# Side-chain changes in a minibinder against HicA

The target is HicA, the toxin of a toxin-antitoxin system from Bacteroidota.

Target sequence: MSTRHLRNISISQFESFLELALCQFKKNEKGHCQYTRADLNRPIVFQNHIDPIPEFIVKNLLRLFPYSKDDYFDILEGTKIVNRKSLKVFELINKKVSD

Starting binder, 87 residues: DEELVDFMNELYDEFSDTVQDAKRVKEMAEELGLTDVAAKIQADIDAGIIDGGAVTLLYYAVLGMSKEKRKEAVKILKKKFIELLNQ

Predicted starting complex, target first:
């Protein structure tokens, strides 16, 4: 059970997630941002002038990823790391607690 | 725009998971005369794509309307939504 929720997600926070998830920025075209990742079925597209991103949009964008809501927050917090093994293979790795 | 977003959040929670949900959202698009949106939703259904995209297609089409037309569209959609929930 997660106590973290997808309300009030800023564009900045969501783009931080996309960068940490190794998505590639493709273009900003007339108010739309587009990112891609080679293993996803379609591009990640959202409007860059609606901030925070509506909750249902965040939910729908995250359905493209093989990640739970908890994975989203763990990636942002750095407790899970996305590692690219090959052109189309991306692993989600738990960060070791011990340094 | 808060009213539209609030409605769409509720719509997404109710009608984003199944083929029947996508068909309901298609009917809502048809209620507004958004035949291009309805056709895109049907194409996704035919392709077996059930990913909540019907709701986002409807949202962007309504968002593209003038402010006055958006308010009227939301009233129409809320009425249709209640009808579909009661079936």
């Amino acid at each position: 059970m997660s106590t973290r929720h997808l309300r009030n997600i800023s564009i900045s926070q969501f783009e931080s997630f996309l960068e940490l998830a190794l998505c590639q920025f493709k273009k900003n075209e007339k108010g739309h941002c587009q990112y891609t990742r080679a293993d996803l079925n379609r591009p990640i597209v959202f409007q860059n002038h609606i901030d925070p991103i509506p909750e249902f949009i965040v939910k729908n964008l995250l359905r493209l990823f093989p990640y739970s809501k908890d994975d989203y927050f763990d990636i942002l917090e750095g407790t899970k790391i996305v590692n690219r093994k090959s052109l189309k293979v991306f692993e989600l790795i738990n960060k070791k607690v011990s340094d | 725009d808060e009213e539209l977003v609030d409605f769409m959040n509720e719509l997404y929670d109710e009608f984003s998971d199944t083929v029947q949900d996508a068909k309901r959202v298609k009917e809502m698009a048809e209620e507004l005369g958004l035949t291009d949106v309805a056709a895109k939703i049907q194409a996704d259904i035919d392709a077996g794509i059930i990913d909540g995209g019907a709701v986002t297609l409807l949202y962007y089409a309504v968002l593209g309307m003038s402010k006055e037309k958006r308010k009227e569209a939301v009233k129409i959609l809320k009425k249709k939504f209640i009808e579909l929930l009661n079936q």

The binder sits with helices 1 and 4 against a target helix bearing Phe56, Ile57, Lys59, Asn60 and Arg63, while its loop residues reach the target's Arg42 and Arg63. All structures and outcomes here are computed, and none has been measured. Each design is compared with the parent, the best design up to that point.

## D51E

D51E would seem to lower predicted affinity. The binder's loop residue Asp51 forms a salt bridge with target Arg42 and backbone hydrogen bonds to target Asn60 and Arg63. Glutamate keeps the salt bridge and rests against Arg63 but loses the hydrogen bonds, and binder Thr56 leaves target Phe56. The longer side chain probably displaces the loop.

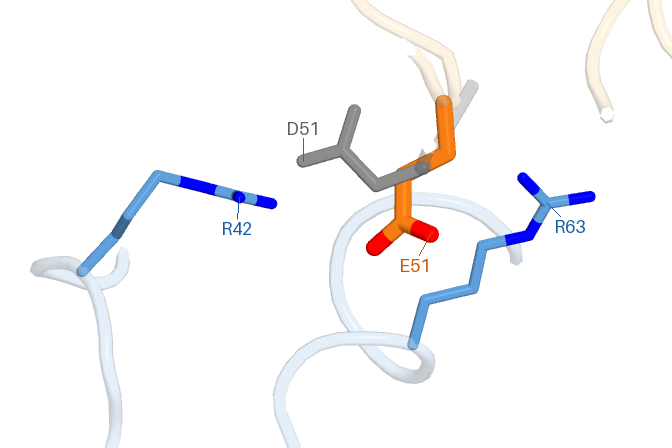
D51E beside target Arg42 and Arg63, with the old side chain gray, the new one orange and target residues blue. Dashes in these pictures mark polar contacts in a single prediction; the description keeps to bonds found in a majority of the models.

## N9S, S16K and D51G

Introducing N9S, S16K and D51G sharply decreases predicted affinity. In the parent, Asn9 hydrogen-bonds to the backbone of target Phe56, the Ser16 backbone bonds to target Arg63, and Asp51 pairs with target Arg42. The variant has no reliable placement, so the changes cannot be judged separately.

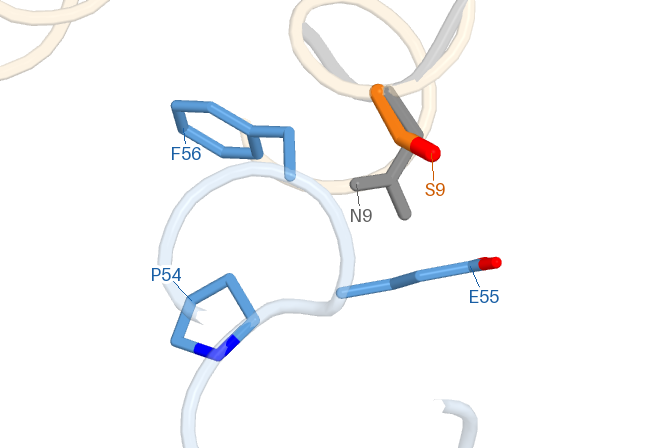
N9S laid onto the parent's pose, near target Pro54, Glu55 and Phe56.

## T56V

Grafting T56V onto the parent improves its modelled grip. Thr56, in binder helix 4, lies against target Phe56, Ile57 and Asn60; valine keeps the latter two. Exchanging a hydroxyl for a methyl at nearly constant size plausibly suits this largely nonpolar patch. T56V is carried forward.

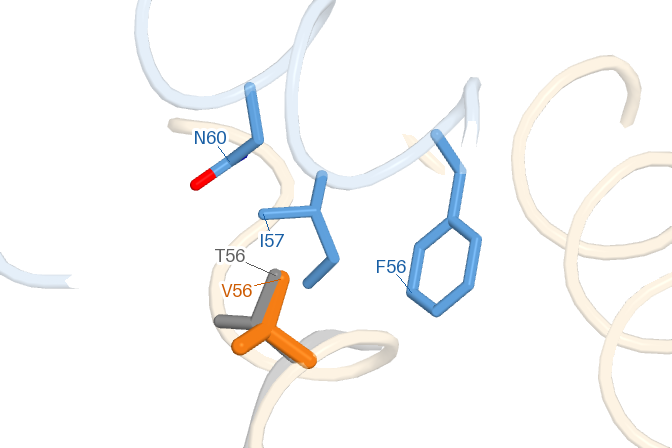
T56V with target Phe56, Ile57 and Asn60.

## D13V, D17E and D51N

When D13V, D17E and D51N enter the binder, predicted affinity falls steeply. The parent's Asp13, Asp17 and Asp51 form salt bridges with target Lys59, Arg63 and Arg42, respectively. No dependable pose emerges, perhaps because less negative charge now faces this basic surface.

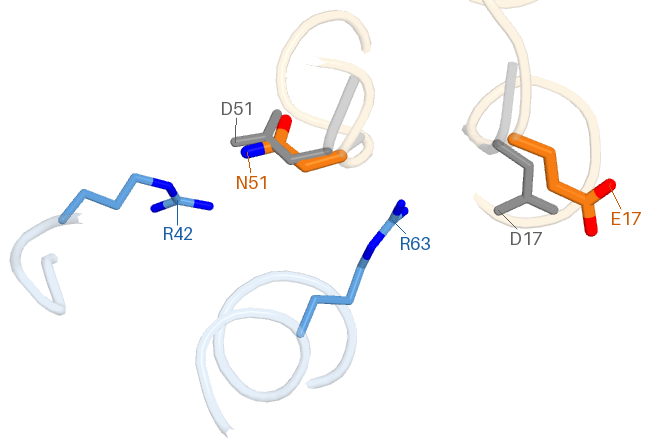
D51N and D17E laid onto the parent's pose, near target Arg42 and Arg63.

## N9Y

Taken on its own, N9Y appears to strongly disfavor binding in the model. The amide of binder Asn9, in helix 1, bonds to the backbone of target Phe56. A tyrosine ring probably cannot reproduce that short-range bond, and the binder's position becomes uncertain.

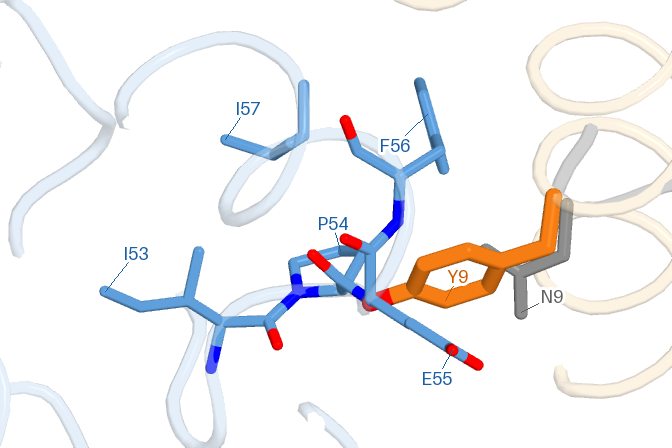
N9Y laid onto the parent's pose, near target Pro54, Glu55, Phe56 and Ile57.

## S16D, D17S and Y59E

On this prediction, S16D, D17S and Y59E would make binding much weaker. The parent's Ser16 and Asp17 engage target Arg63, and its Tyr59 covers target Phe56 and Ile57. The variant cannot be placed reliably. A charge on that hydrophobic patch is a plausible cause, though it is not isolated.

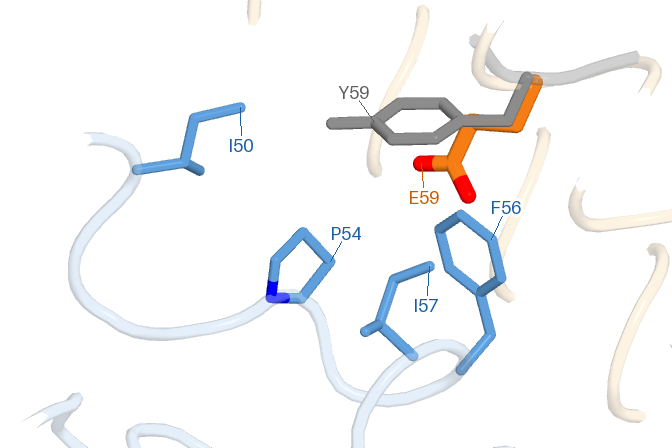
Y59E laid onto the parent's pose, near target Ile50, Pro54, Phe56 and Ile57.

## V5L, D13Y and D51Q

It would seem that V5L, D13Y and D51Q leave predicted affinity far lower. Binder Val5 rests on target Pro54, while binder Asp13 and Asp51 pair with target Lys59 and Arg42. Neither tyrosine nor glutamine can form those salt bridges, which may explain the lack of a convincing pose, although leucine's bulk could also contribute.

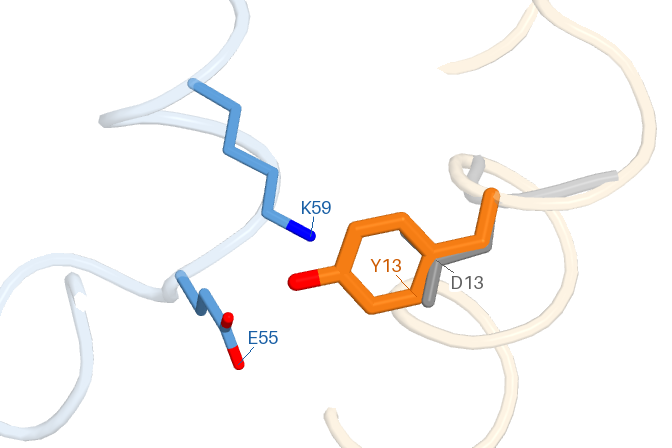
D13Y laid onto the parent's pose, near target Glu55 and Lys59.

## V5A, Y12H and D13V

Introducing V5A, Y12H and D13V greatly decreases expected affinity. Binder Tyr12 lies across target Phe56, Lys59 and Asn60 and hydrogen-bonds to Asn60 and Arg63. The changes shorten this residue, trim the side chain facing target Pro54 and remove the charge facing Lys59. The resulting pose is unreliable, and their individual effects are unknown.

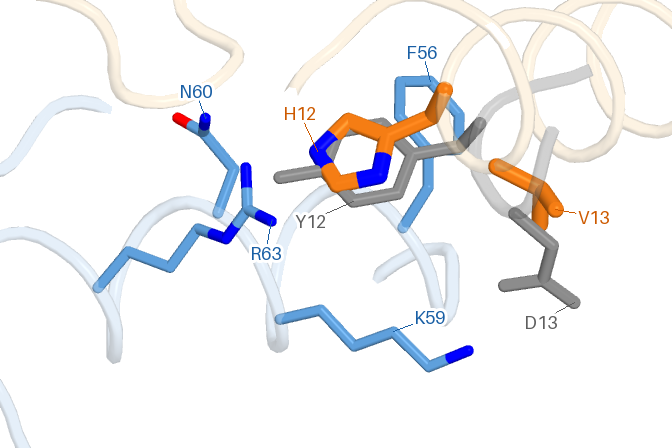
Y12H and D13V with target Phe56, Lys59, Asn60 and Arg63.

## N9T

Grafting N9T onto the parent greatly loosens its modelled grip, leaving no trustworthy pose. Threonine is polar but shorter than asparagine and branched near the main chain, so it may fail to reach the backbone of target Phe56. Polarity alone seems insufficient here.

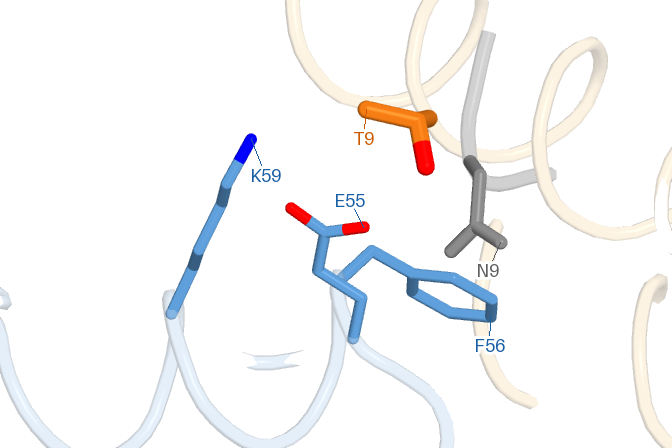
N9T with target Glu55, Phe56 and Lys59.

## Y60W

With Y60W in the binder, predicted affinity roughly holds. Tyr60, in binder helix 4, contacts target Gln47 and Ile57. Tryptophan meets target His32 instead, and binder Asn9 gains packing against target Phe56. The gains and losses may offset each other, and the parent keeps tyrosine.

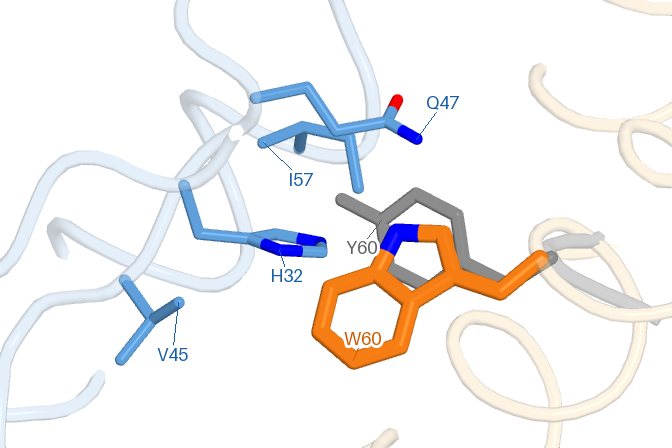
Y60W with target His32, Val45, Gln47 and Ile57.

## M8F, N9V and G52W

Taken together, M8F, N9V and G52W appear to strongly disfavor modelled binding. Binder Met8 and Asn9 both engage target Phe56, and binder Gly52 grazes target Asn60 and Arg63. The variant finds no credible placement; either added ring could crowd the interface, and valine lacks the amide of Asn9.

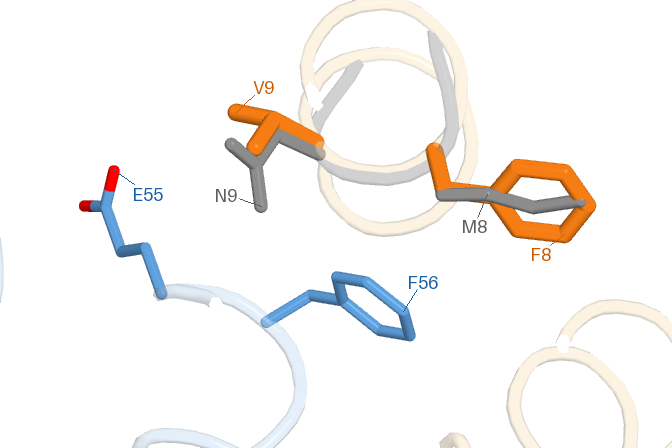
N9V and M8F laid onto the parent's pose, near target Glu55 and Phe56.

## Y12S

On this prediction, Y12S would make binding much weaker. Serine still touches target Phe56 but gives up the tyrosine's contacts with target Lys59, Asn60 and Arg63, hydrogen bonds included. A new salt bridge from binder Asp44 to target Arg42 does not compensate. The ring seems needed both to cover the surface and to extend the hydroxyl toward its partners.

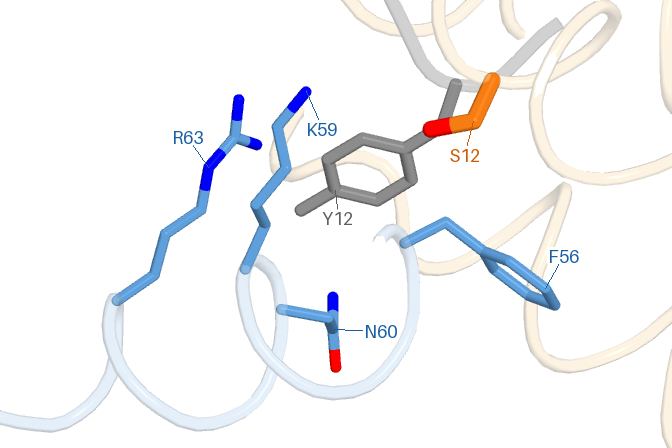
Y12S with target Phe56, Lys59, Asn60 and Arg63.

## D17K, L57K and L63N

D17K, L57K and L63N would seem to leave predicted affinity higher. At binder position 17, a salt bridge with target Arg63 gives way to a glancing contact. Binder position 57 makes no persistent target contact before or after, and position 63 only brushes target Ile50 in both.

Elsewhere, the backbone of binder Ile50 gains a hydrogen bond to target Arg63, and binder Tyr59 and Tyr60 pick up target Pro54 and Ile50, respectively, while binder Val56 loses target Ile57. The benefit may come from this resettling, but no single change can be credited. All three are carried forward.

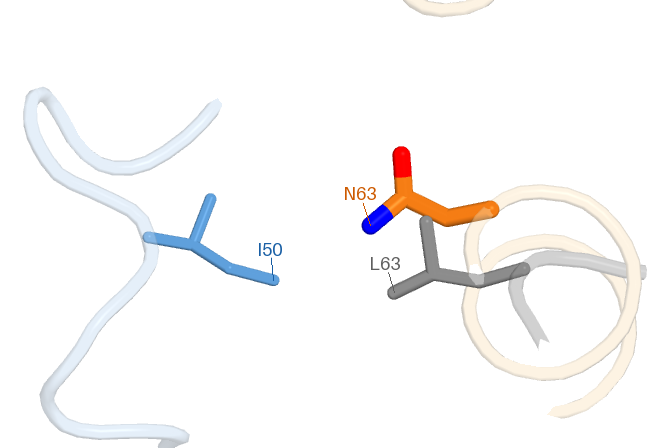
L63N beside target Ile50.

## N9V

Introducing N9V sharply decreases predicted affinity. In this parent, Asn9 both lies against target Phe56 and bonds to its backbone. Valine offers nonpolar surface but no side-chain hydrogen bond, and the pose becomes doubtful. As with tyrosine and threonine, the missing amide is the likely reason.

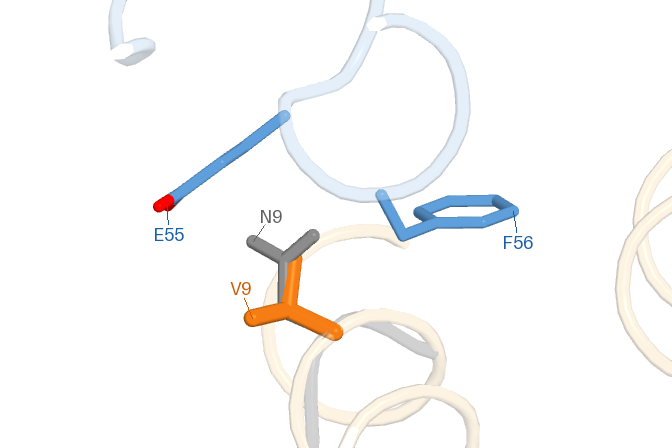
N9V laid onto the parent's pose, near target Glu55 and Phe56.

## V56F

Grafting V56F onto the parent severely loosens its modelled grip. Binder Val56 now sits against target Phe56 and Asn60, whereas the phenylalanine variant has no dependable pose. A site that accepts threonine and prefers valine probably lacks room for a ring.

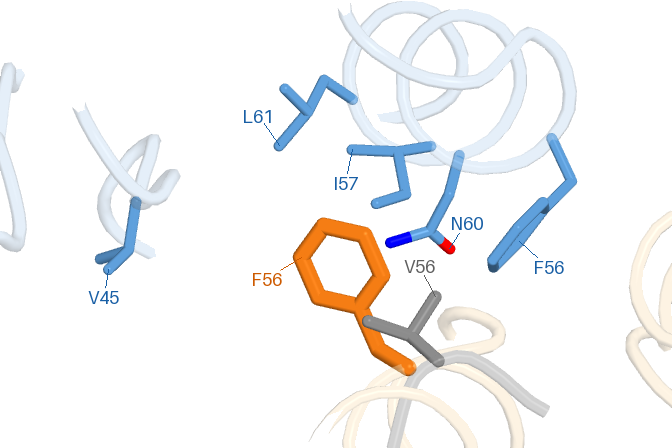
V56F with target Val45, Phe56, Ile57, Asn60 and Leu61.

## I50V

When I50V enters the binder, predicted affinity falls steeply. The backbone bond from binder Ile50 to target Arg63 disappears, as does that from binder Asp51 to target Asn60, and valine makes no lasting target contact. Since these are main-chain bonds, the larger side chain may act indirectly, by holding the loop in shape.

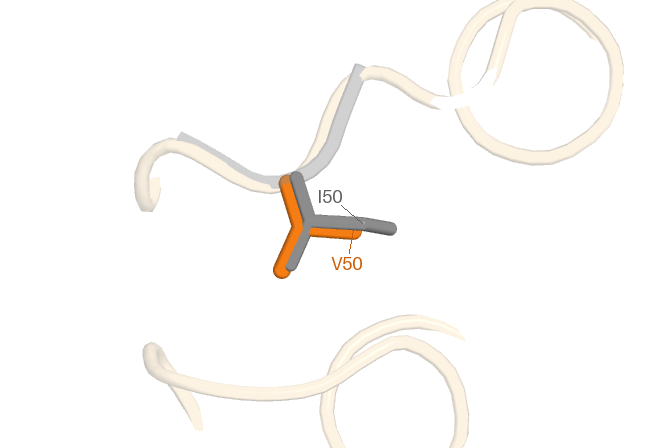
I50V with the parent laid onto the new pose and no target residue near enough to draw.

## D51K

Taken on its own, D51K appears to strongly disfavor binding in the model. Binder Asp51 lies against target Arg42, pairs with its charge and makes a backbone bond to target Asn60. Lysine would likely repel Arg42, and no reliable pose remains.

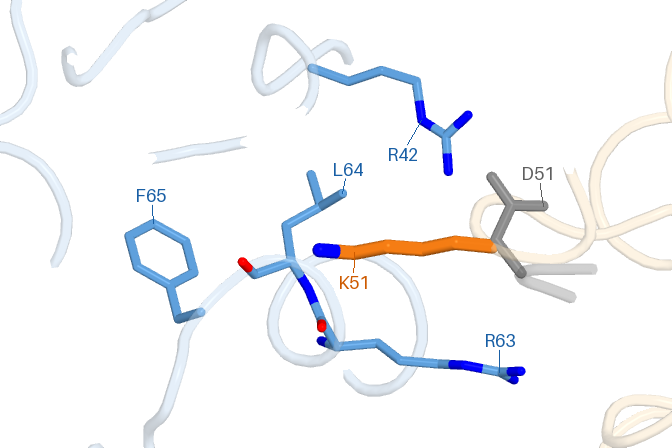
D51K laid onto the parent's pose, near target Arg42, Arg63, Leu64 and Phe65.

## I50L

On this prediction, I50L would make binding little different. Leucine preserves the binder's backbone bond to target Arg63. It matches isoleucine in size, whereas valine is smaller, which supports a role for bulk in positioning the loop. The parent keeps isoleucine.

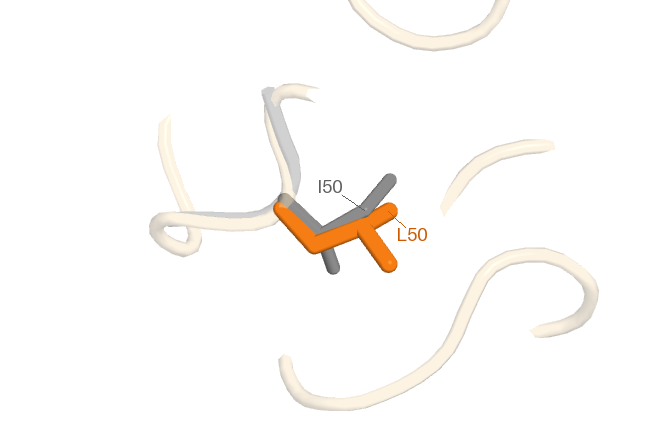
I50L, with no target residue near enough to draw.

## Y12S with Lys17, Lys57 and Asn63

Y12S would seem to leave predicted affinity far lower in this parent too. Binder Tyr12 still spans target Phe56, Lys59, Asn60 and Arg63, and with serine there is now no credible pose. The contacts gained elsewhere apparently cannot replace it.

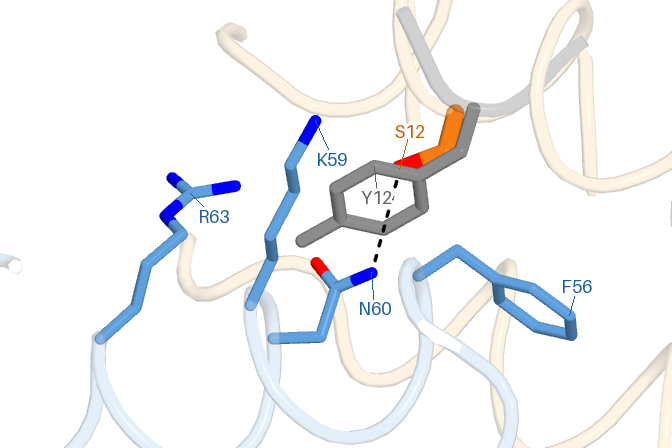
Y12S with target Phe56, Lys59, Asn60 and Arg63.

## The final design and what the target favors

The best design carries D17K, T56V, L57K and L63N. It is predicted to bind far better than the starting design, with a confidently modelled interface.

Final sequence: DEELVDFMNELYDEFSKTVQDAKRVKEMAEELGLTDVAAKIQADIDAGIIDGGAVVKLYYAVNGMSKEKRKEAVKILKKKFIELLNQ

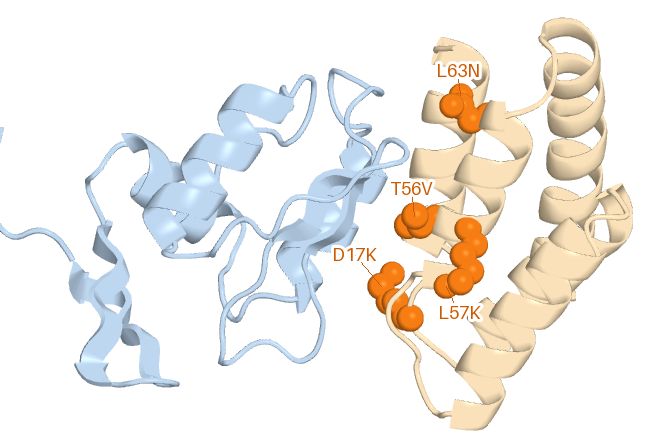
The final complex, with the target pale blue, the binder pale orange and side chains that differ from the start as orange spheres.

The predictions favor nonpolar cover over target Pro54, Phe56 and Ile57, supplied by binder Val5, Met8, Val55, Val56 and Tyr59. Among these, only position 56 is tested alone, and it favors a compact hydrophobic side chain. Binder position 60 accepts tyrosine or tryptophan.

In helix 1, the models favor Asn9 for its bond to the backbone of target Phe56, and Tyr12 for its packing and its bonds to target Asn60 and Arg63. Binder Asp13 complements target Lys59, though it is only changed in combination. In the loop, they favor isoleucine or leucine at position 50 and a short acid, Asp51, facing target Arg42, an arrangement that preserves backbone bonds to target Arg63 and Asn60.

The predictions argue against replacing binder Asn9, shrinking Tyr12 or Ile50, lengthening Asp51 or reversing its charge, and placing an aromatic ring at binder position 56.